The surface covered by the binder lay almost entirely on helices of the target, a hemerythrin domain-containing protein from Gammaproteobacteria. It combined a patch of leucine, valine and isoleucine side chains with charged residues, many of them acidic.

Target sequence: MTTIAELHRRRRDIVETASVIDNLLTPEQLSVNAIAKVTHILLCDLCEMVTEHLAGEHKDLYPSLLTHEESSVNNMAWGLINNDKLLKPEFSQYKRKWLKDCEFQFTDAFIEDTRGVLKSLKQRMDLEKTTVIPKLEKAEIFATA

Starting minibinder, 77 residues: MKKRRRFRRLMKELKYEMKEALKELSSNRDSKDTKEDFFKLLYDFAQEFRSSGGSKSSDDIIRDIREFIRLFFKFLQ

In silico complex, binder last:
Amino acid sequence: MTTIAELHRRRRDIVETASVIDNLLTPEQLSVNAIAKVTHILLCDLCEMVTEHLAGEHKDLYPSLLTHEESSVNNMAWGLINNDKLLKPEFSQYKRKWLKDCEFQFTDAFIEDTRGVLKSLKQRMDLEKTTVIPKLEKAEIFATA
Amino acid sequence: MKKRRRFRRLMKELKYEMKEALKELSSNRDSKDTKEDFFKLLYDFAQEFRSSGGSKSSDDIIRDIREFIRLFFKFLQ
Repeated sequence: MTTIAELHRRRRDIVETASVIDNLLTPEQLSVNAIAKVTHILLCDLCEMVTEHLAGEHKDLYPSLLTHEESSVNNMAWGLINNDKLLKPEFSQYKRKWLKDCEFQFTDAFIEDTRGVLKSLKQRMDLEKTTVIPKLEKAEIFATA
Repeated sequence: MKKRRRFRRLMKELKYEMKEALKELSSNRDSKDTKEDFFKLLYDFAQEFRSSGGSKSSDDIIRDIREFIRLFFKFLQ
């Protein structure tokens, strides 16, 4: 069951994980095998967290938004759905390209691709923080827990 | 309930041990071997607890990993 508090928690966990990864994402640090291995764990976990978060929104949030009386709430839902159509394939392609093997080597291409997916993710999480969650609170769609 | 309470206690004890290790590392900063050993321990910790716990247990472990890494950077610059 999704609540506004649960949405905040999932969003914060995703943002915090992304931030830690950003701190590790340098050629100097990734050249240390143990740091690269921890970064890999965090990236795999981040991708799982994003997948579960978006699936949870699709299951628990979008039906309520799409059937809401206010057109602004309906429009917000369609904005999120359209963003999912871009974000989900981007993360899926990223996982296939970089996270299939347990032993990967950092490259400039890896770092650039990772920064790209983190940027897309941060933009979505910021949209949720600044627009989606406040509108849910104003419309009293979910109870805060 | 006994397993969940014991697990939380072990996690709190590990946090304390990691913080003490970080204080020792800050005294010997710039040691590549010491930094690598810290992340080896962190990786082994993550692997061990991920294999023994469920998804909720995994979330707690990843949160602790994030915190230890943040403290690591705070102590080393």

Initially, binder helix 2 placed E36, F39 and Y43 against the target, mainly between target V32 and I41. Helix 3 contributed I62, R66, I69 and F73. Whether a change helped or hurt binding was predicted by computation, as were the structures, and nothing was checked by measurement. Each round made substitutions in the best binder so far, called the baseline.

Round 1 introduced F39V in helix 2, and predicted affinity fell. Binder F39 had rested against target L24, A34, I35 and V38, whereas the variant could not be placed reliably. Valine was probably too short to fill this hydrophobic patch, and F39 was retained.

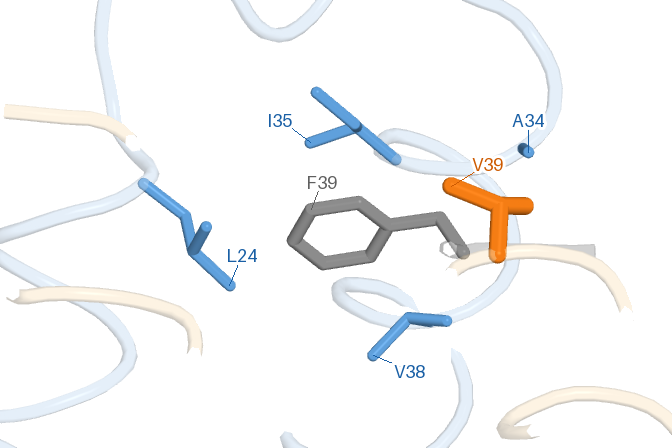
F39V overlaid on the earlier pose, with the old side chain in gray, the new one in orange and target L24, A34, I35 and V38 in blue. Each close-up shows one of several predicted models, with close polar atoms joined by dashes; only those that persist from model to model count as bonds in the text.

In round 2, F72Y in helix 3 improved the modelled interface. The phenylalanine had made no persistent target contact, while the tyrosine grazed target Q29 and I35. Its hydroxyl may have suited this partly polar edge of the patch. The variant became the baseline.

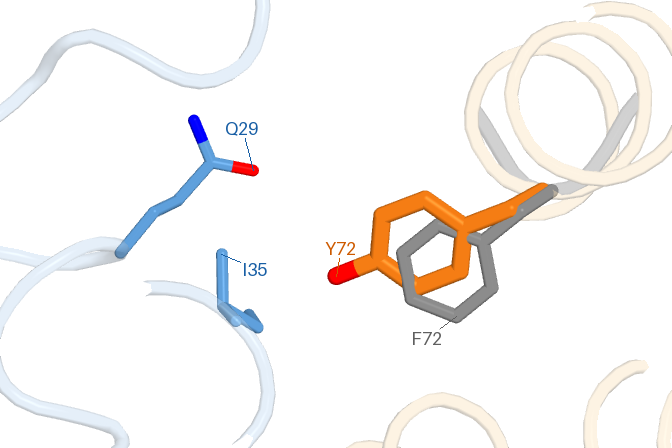
F72Y beside target Q29 and I35.

Round 3 combined F39M+L42F+R63Q, and predicted affinity fell sharply. In the baseline, binder F39 occupied the hydrophobic patch, its helix 2 neighbor L42 touched target V38, and R63 on helix 3 formed a salt bridge with target D13. The variant had no dependable binding mode and was discarded. Altered packing or the lost charge could have been responsible.

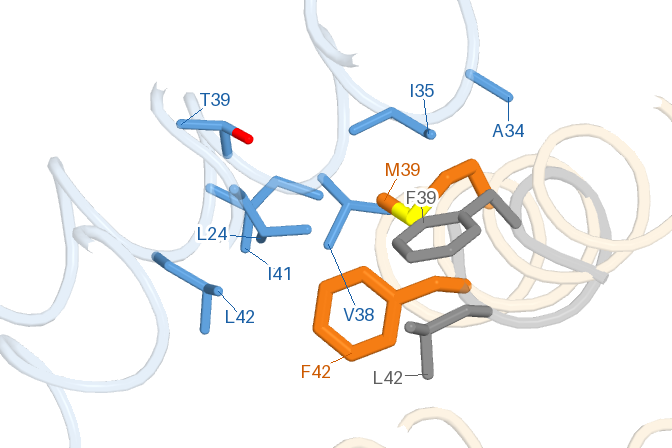
F39M+L42F overlaid on the earlier pose, among target residues including L24, I35 and V38.

With E36A+Y43L+R63E in round 4, the modelled interface deteriorated severely. Binder E36 had contacted target V32, and Y43 had lain against target K37 and I41. Both side chains became smaller, while R63E put an acid where arginine had paired with target D13. No reliable complex emerged to distinguish these possible causes, and the baseline stood.

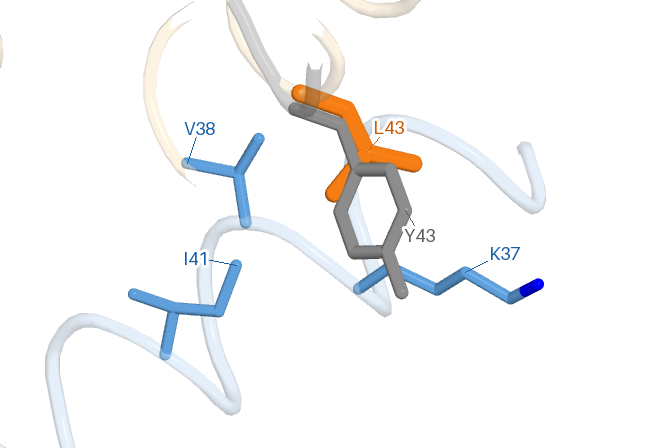
Y43L with target K37, V38 and I41.

Round 5 tested L42K alone, producing a large fall in predicted affinity. Binder L42 had made a nonpolar contact with target V38, and the variant's placement was uncertain. A charge in this hydrophobic setting probably disturbed either the interface or the binder's own helix packing. Leucine was kept.

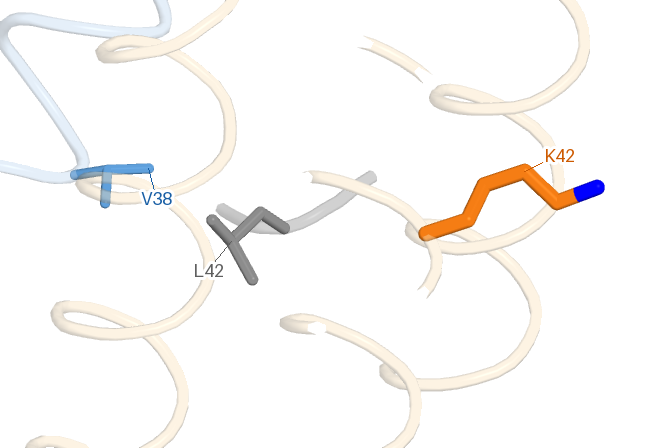
L42K superimposed on the earlier pose near target V38.

The substitutions S58D+R70M, both in helix 3, lowered predicted affinity in round 6. Binder S58 had lightly touched target D45, so an aspartate there may have been repelled. Methionine also could not reproduce the salt bridge from binder R70 to target E16. Without a well-defined complex, neither effect could be established, and the pair was dropped.

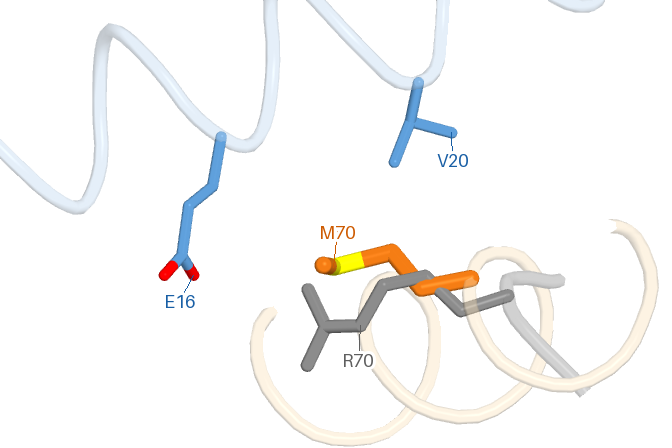
R70M with target E16 and V20.

Round 7 paired L42F+F73Y, and the modelled interface deteriorated markedly. Binder L42 had met target V38, and F73 on helix 3 had nestled against target N23, L24 and Q29. Extra bulk at the first position or a hydroxyl at the second may have fitted poorly, although no trustworthy pose was obtained. The baseline was unchanged.

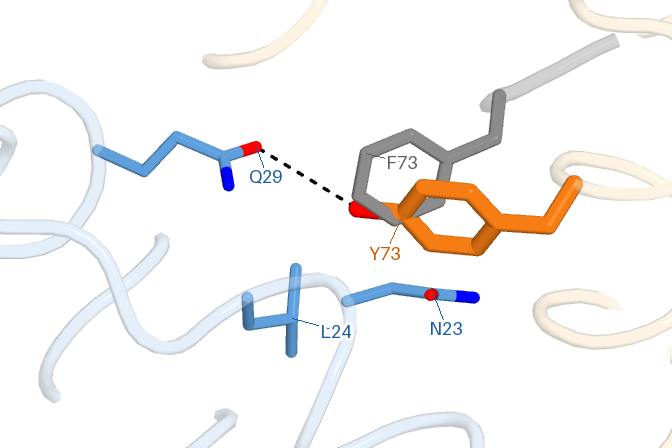
F73Y beside target N23, L24 and Q29.

In round 8, E36V+F39L+D59N caused predicted affinity to fall steeply. Binder D59 on helix 3 had no stable target partner, whereas E36 touched target V32 and F39 filled the hydrophobic patch. The variant lacked a reliable pose and was set aside. Loss of the aromatic ring was a plausible cause, given round 1, but was not isolated here.

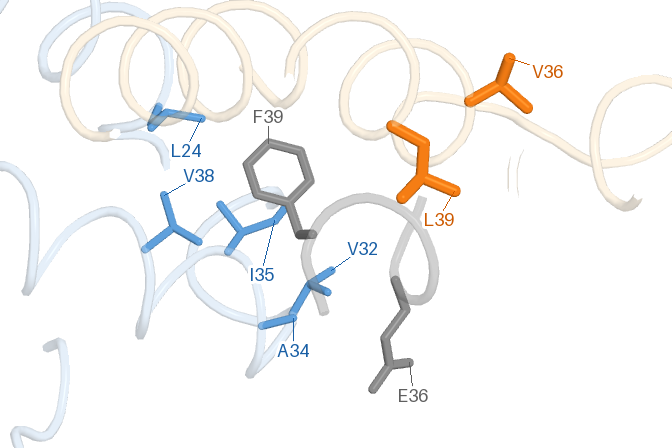
E36V+F39L overlaid on the earlier pose, with target L24, V32, A34, I35 and V38.

Round 9 introduced E36N+I62F, and predicted affinity rose. Binder N36 preserved the contact with target V32 and added a hydrogen bond to the backbone of target A34. On helix 3, I62 had lain against target D45, and the larger F62 reached target I41 as well. Elsewhere, binder K32 gained a hydrogen bond to target S31 and contact with target V32, while binder Y72 formed a hydrogen bond to target Q29. Both polar bonding and broader packing may have contributed, and the two substitutions were carried forward.

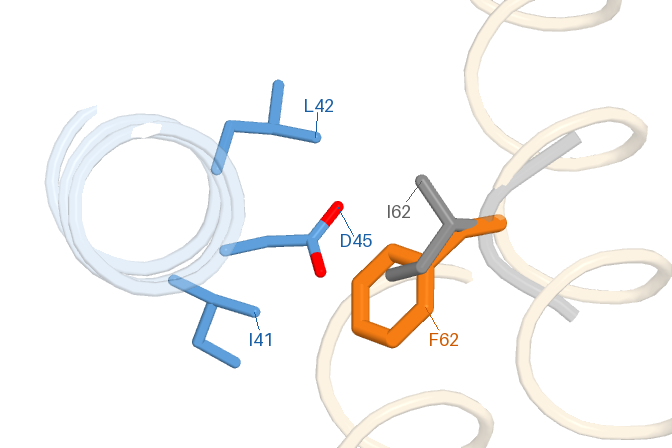
I62F with target I41, L42 and D45.

With R50M+S58K in round 10, the modelled interface improved. Binder S58 had no persistent contact in this baseline, but K58 formed salt bridges with target D45 and E48. On helix 2, M50 lacked the slight contact of R50 with target I41, and binder Q47 also lost contact with that residue. Charge pairing was the likelier explanation, consistent with the opposite result for the variant containing S58D, although neither substitution was tested alone. Both entered the baseline.

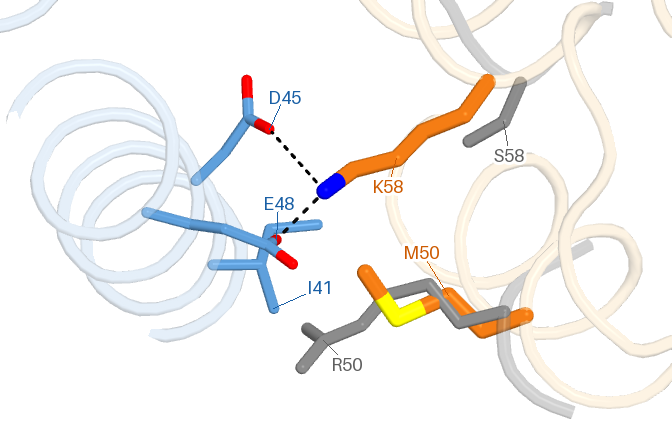
R50M+S58K with target I41, D45 and E48.

Round 11 made the single substitution R66I in helix 3, and predicted affinity fell. Binder R66 had formed salt bridges with target D13 and E16 and a hydrogen bond to target T17, while lying along target E16, T17 and V20. Isoleucine kept only the packing against target T17 and V20. New contacts elsewhere, including binder A46 with target I41, apparently did not compensate for the lost polar interactions. R66 stayed.

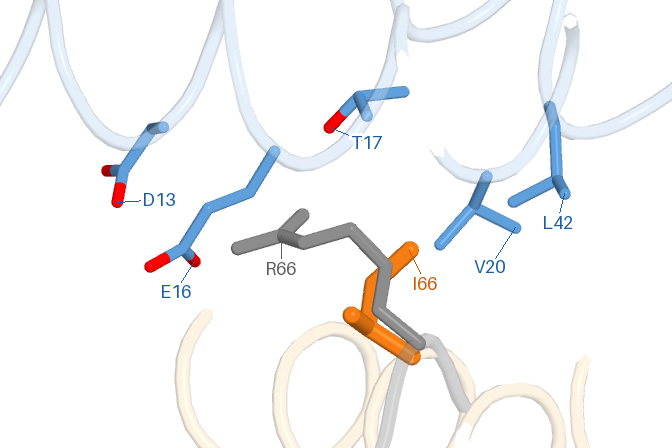
R66I among target D13, E16, T17, V20 and L42.

In round 12, R63Q+I65R in helix 3 led to a pronounced deterioration of the modelled interface. Binder R63 had paired with target D13 despite the nearby positive charge of target R9, and binder I65 had just brushed target L42. The variant could not be positioned with confidence and was not kept. Arginine may have been poorly tolerated at a nonpolar position, with the lost salt bridge possibly adding to the cost.

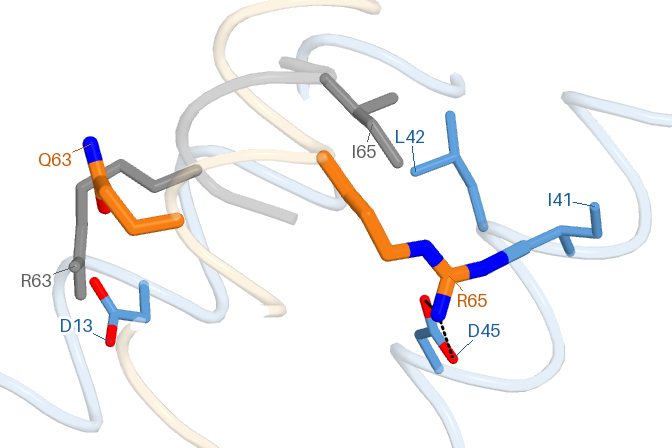
R63Q+I65R with target D13, I41, L42 and D45.

Round 13 tested F75V near the end of helix 3, and predicted affinity rose. Neither side chain made lasting contact with the target. Binder F73 gained contact with target Q29, while binder R70 lost its salt bridge to target E16. These shifts did not clearly explain the gain. V75 was carried forward.

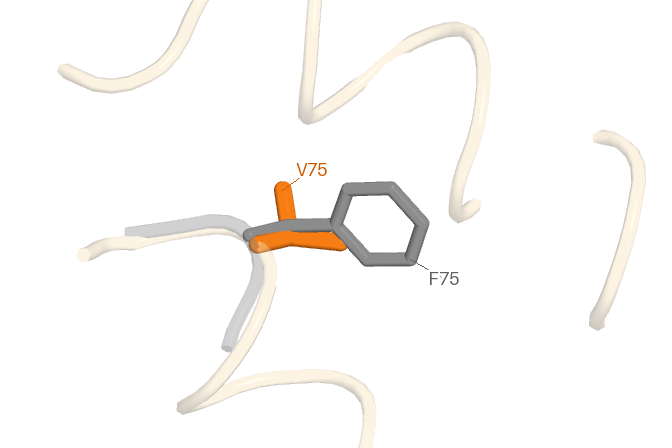
F75V, with no target residue near enough to be drawn.

The substitution D59R in round 14 left predicted affinity essentially unchanged. Binder D59 had formed a salt bridge with target R9 while lying near the like charge of target D13. R59 instead paired with target E6 and lay near target R9, apparently exchanging one mix of attraction and repulsion for another. Binder R70 regained its bridge to target E16, and R63 lost its interactions with target R9 and D13. The baseline kept D59.

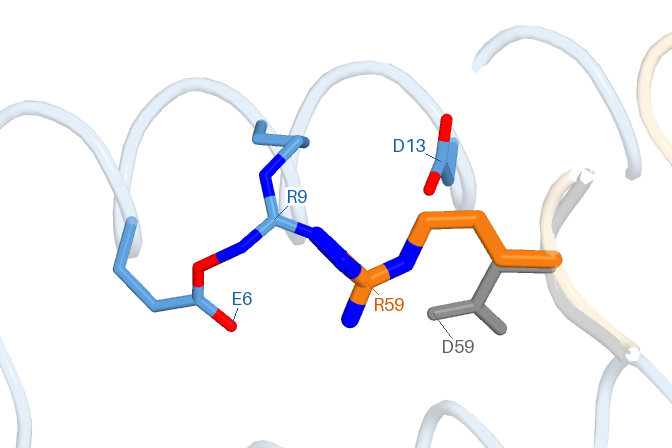
D59R with target E6, R9 and D13.

Round 15 introduced K15Q in helix 1, and predicted affinity fell sharply. Neither lysine nor glutamine consistently touched the target. Binder K32 lost its hydrogen bond to target S31, and R63 lost both its bridge to target D13 and its proximity to target R9. These indirect changes did not readily account for so large a fall. K15 was retained.

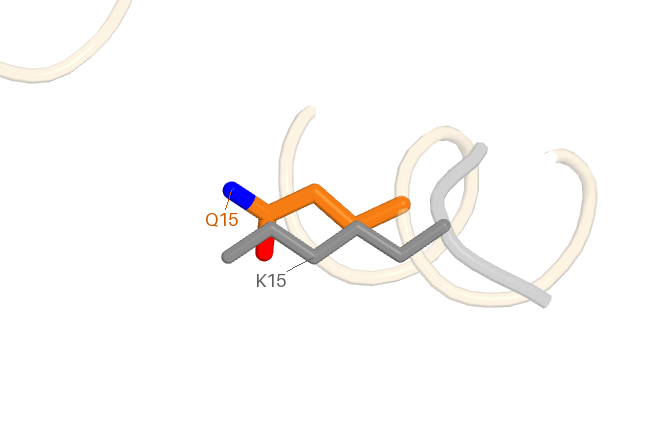
K15Q, with no target residue within drawing distance.

Round 16 combined R63D+R66I+F73Y along helix 3, and the modelled interface deteriorated greatly. Both binder arginines had formed salt bridges with target D13, R66 also with target E16, and F73 had contacted target N23, L24 and Q29. No dependable complex was found. R66I had already been unfavorable alone, and an added acid near target D13 may have compounded its effect. None of the substitutions was adopted.

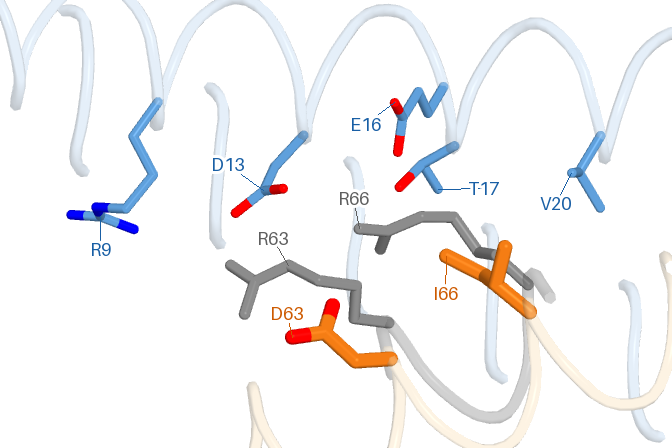
R63D+R66I superimposed on the earlier pose, with target R9, D13, E16, T17 and V20.

In round 17, L10K+D59R+R70L raised predicted affinity. Binder R59 replaced the aspartate's bridge to target R9 with bridges to target E6 and D13, and lay against target R9 despite their like charges. L70 settled against target V20, where R70 had lacked a steady partner, and position 10 in helix 1 made no persistent contact before or after. Binder R63 lost its interactions with target R9 and D13, and F73 lost contact with target Q29. Because D59R alone had been neutral, the gain presumably required at least one accompanying substitution, with the new hydrophobic contact a plausible contributor. All three were kept.

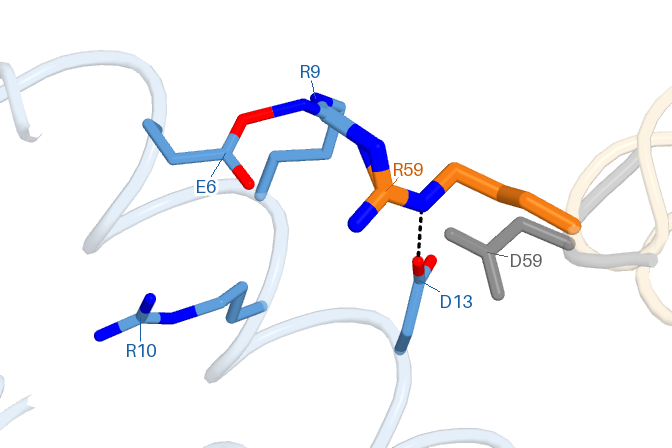
D59R with target E6, R9, R10 and D13.

The round 17 design was the best overall, with a confidently modelled interface and a predicted affinity far above that of the starting binder. It carried L10K+E36N+R50M+S58K+D59R+I62F+R70L+F72Y+F75V.

Final sequence: MKKRRRFRRKMKELKYEMKEALKELSSNRDSKDTKNDFFKLLYDFAQEFMSSGGSKSKRDIFRDIREFILLYFKVLQ

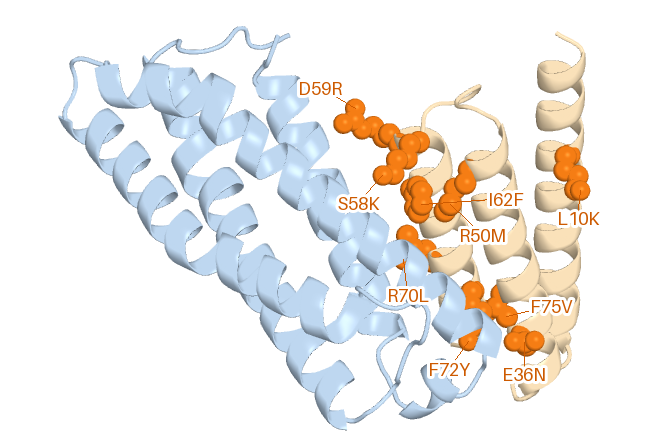
The whole final complex, with the target in pale blue, the binder in pale orange and side chains that differ from the start as orange spheres.

Overall, the predictions favored a binder with a hydrophobic center and positive charges facing the target's acids. On helix 2, aromatic F39 covered target L24, A34, I35 and V38, while Y43 and A46 met target I41. On helix 3, the ring of F62 reached target I41, L42 and D45, and nonpolar I69, L70 and F73 covered target V20, N23 and L24. Long basic side chains suited the flanks: binder R66 paired with target D13 and E16, K58 with target D45 and E48, and R59 with target E6 and D13. At the rim, binder K32, N36 and Y72 supplied hydrogen bonds to target S31, A34 and Q29, respectively.

The clearest changes to avoid, according to the predictions, were shrinking binder F39 to valine, putting lysine at binder position 42, replacing R66 with isoleucine and, for unexplained reasons, exchanging K15 for glutamine. Replacements of R63, along with L42F, Y43L, S58D, I65R and F73Y, appeared only in unfavorable combinations, so their individual costs remained uncertain.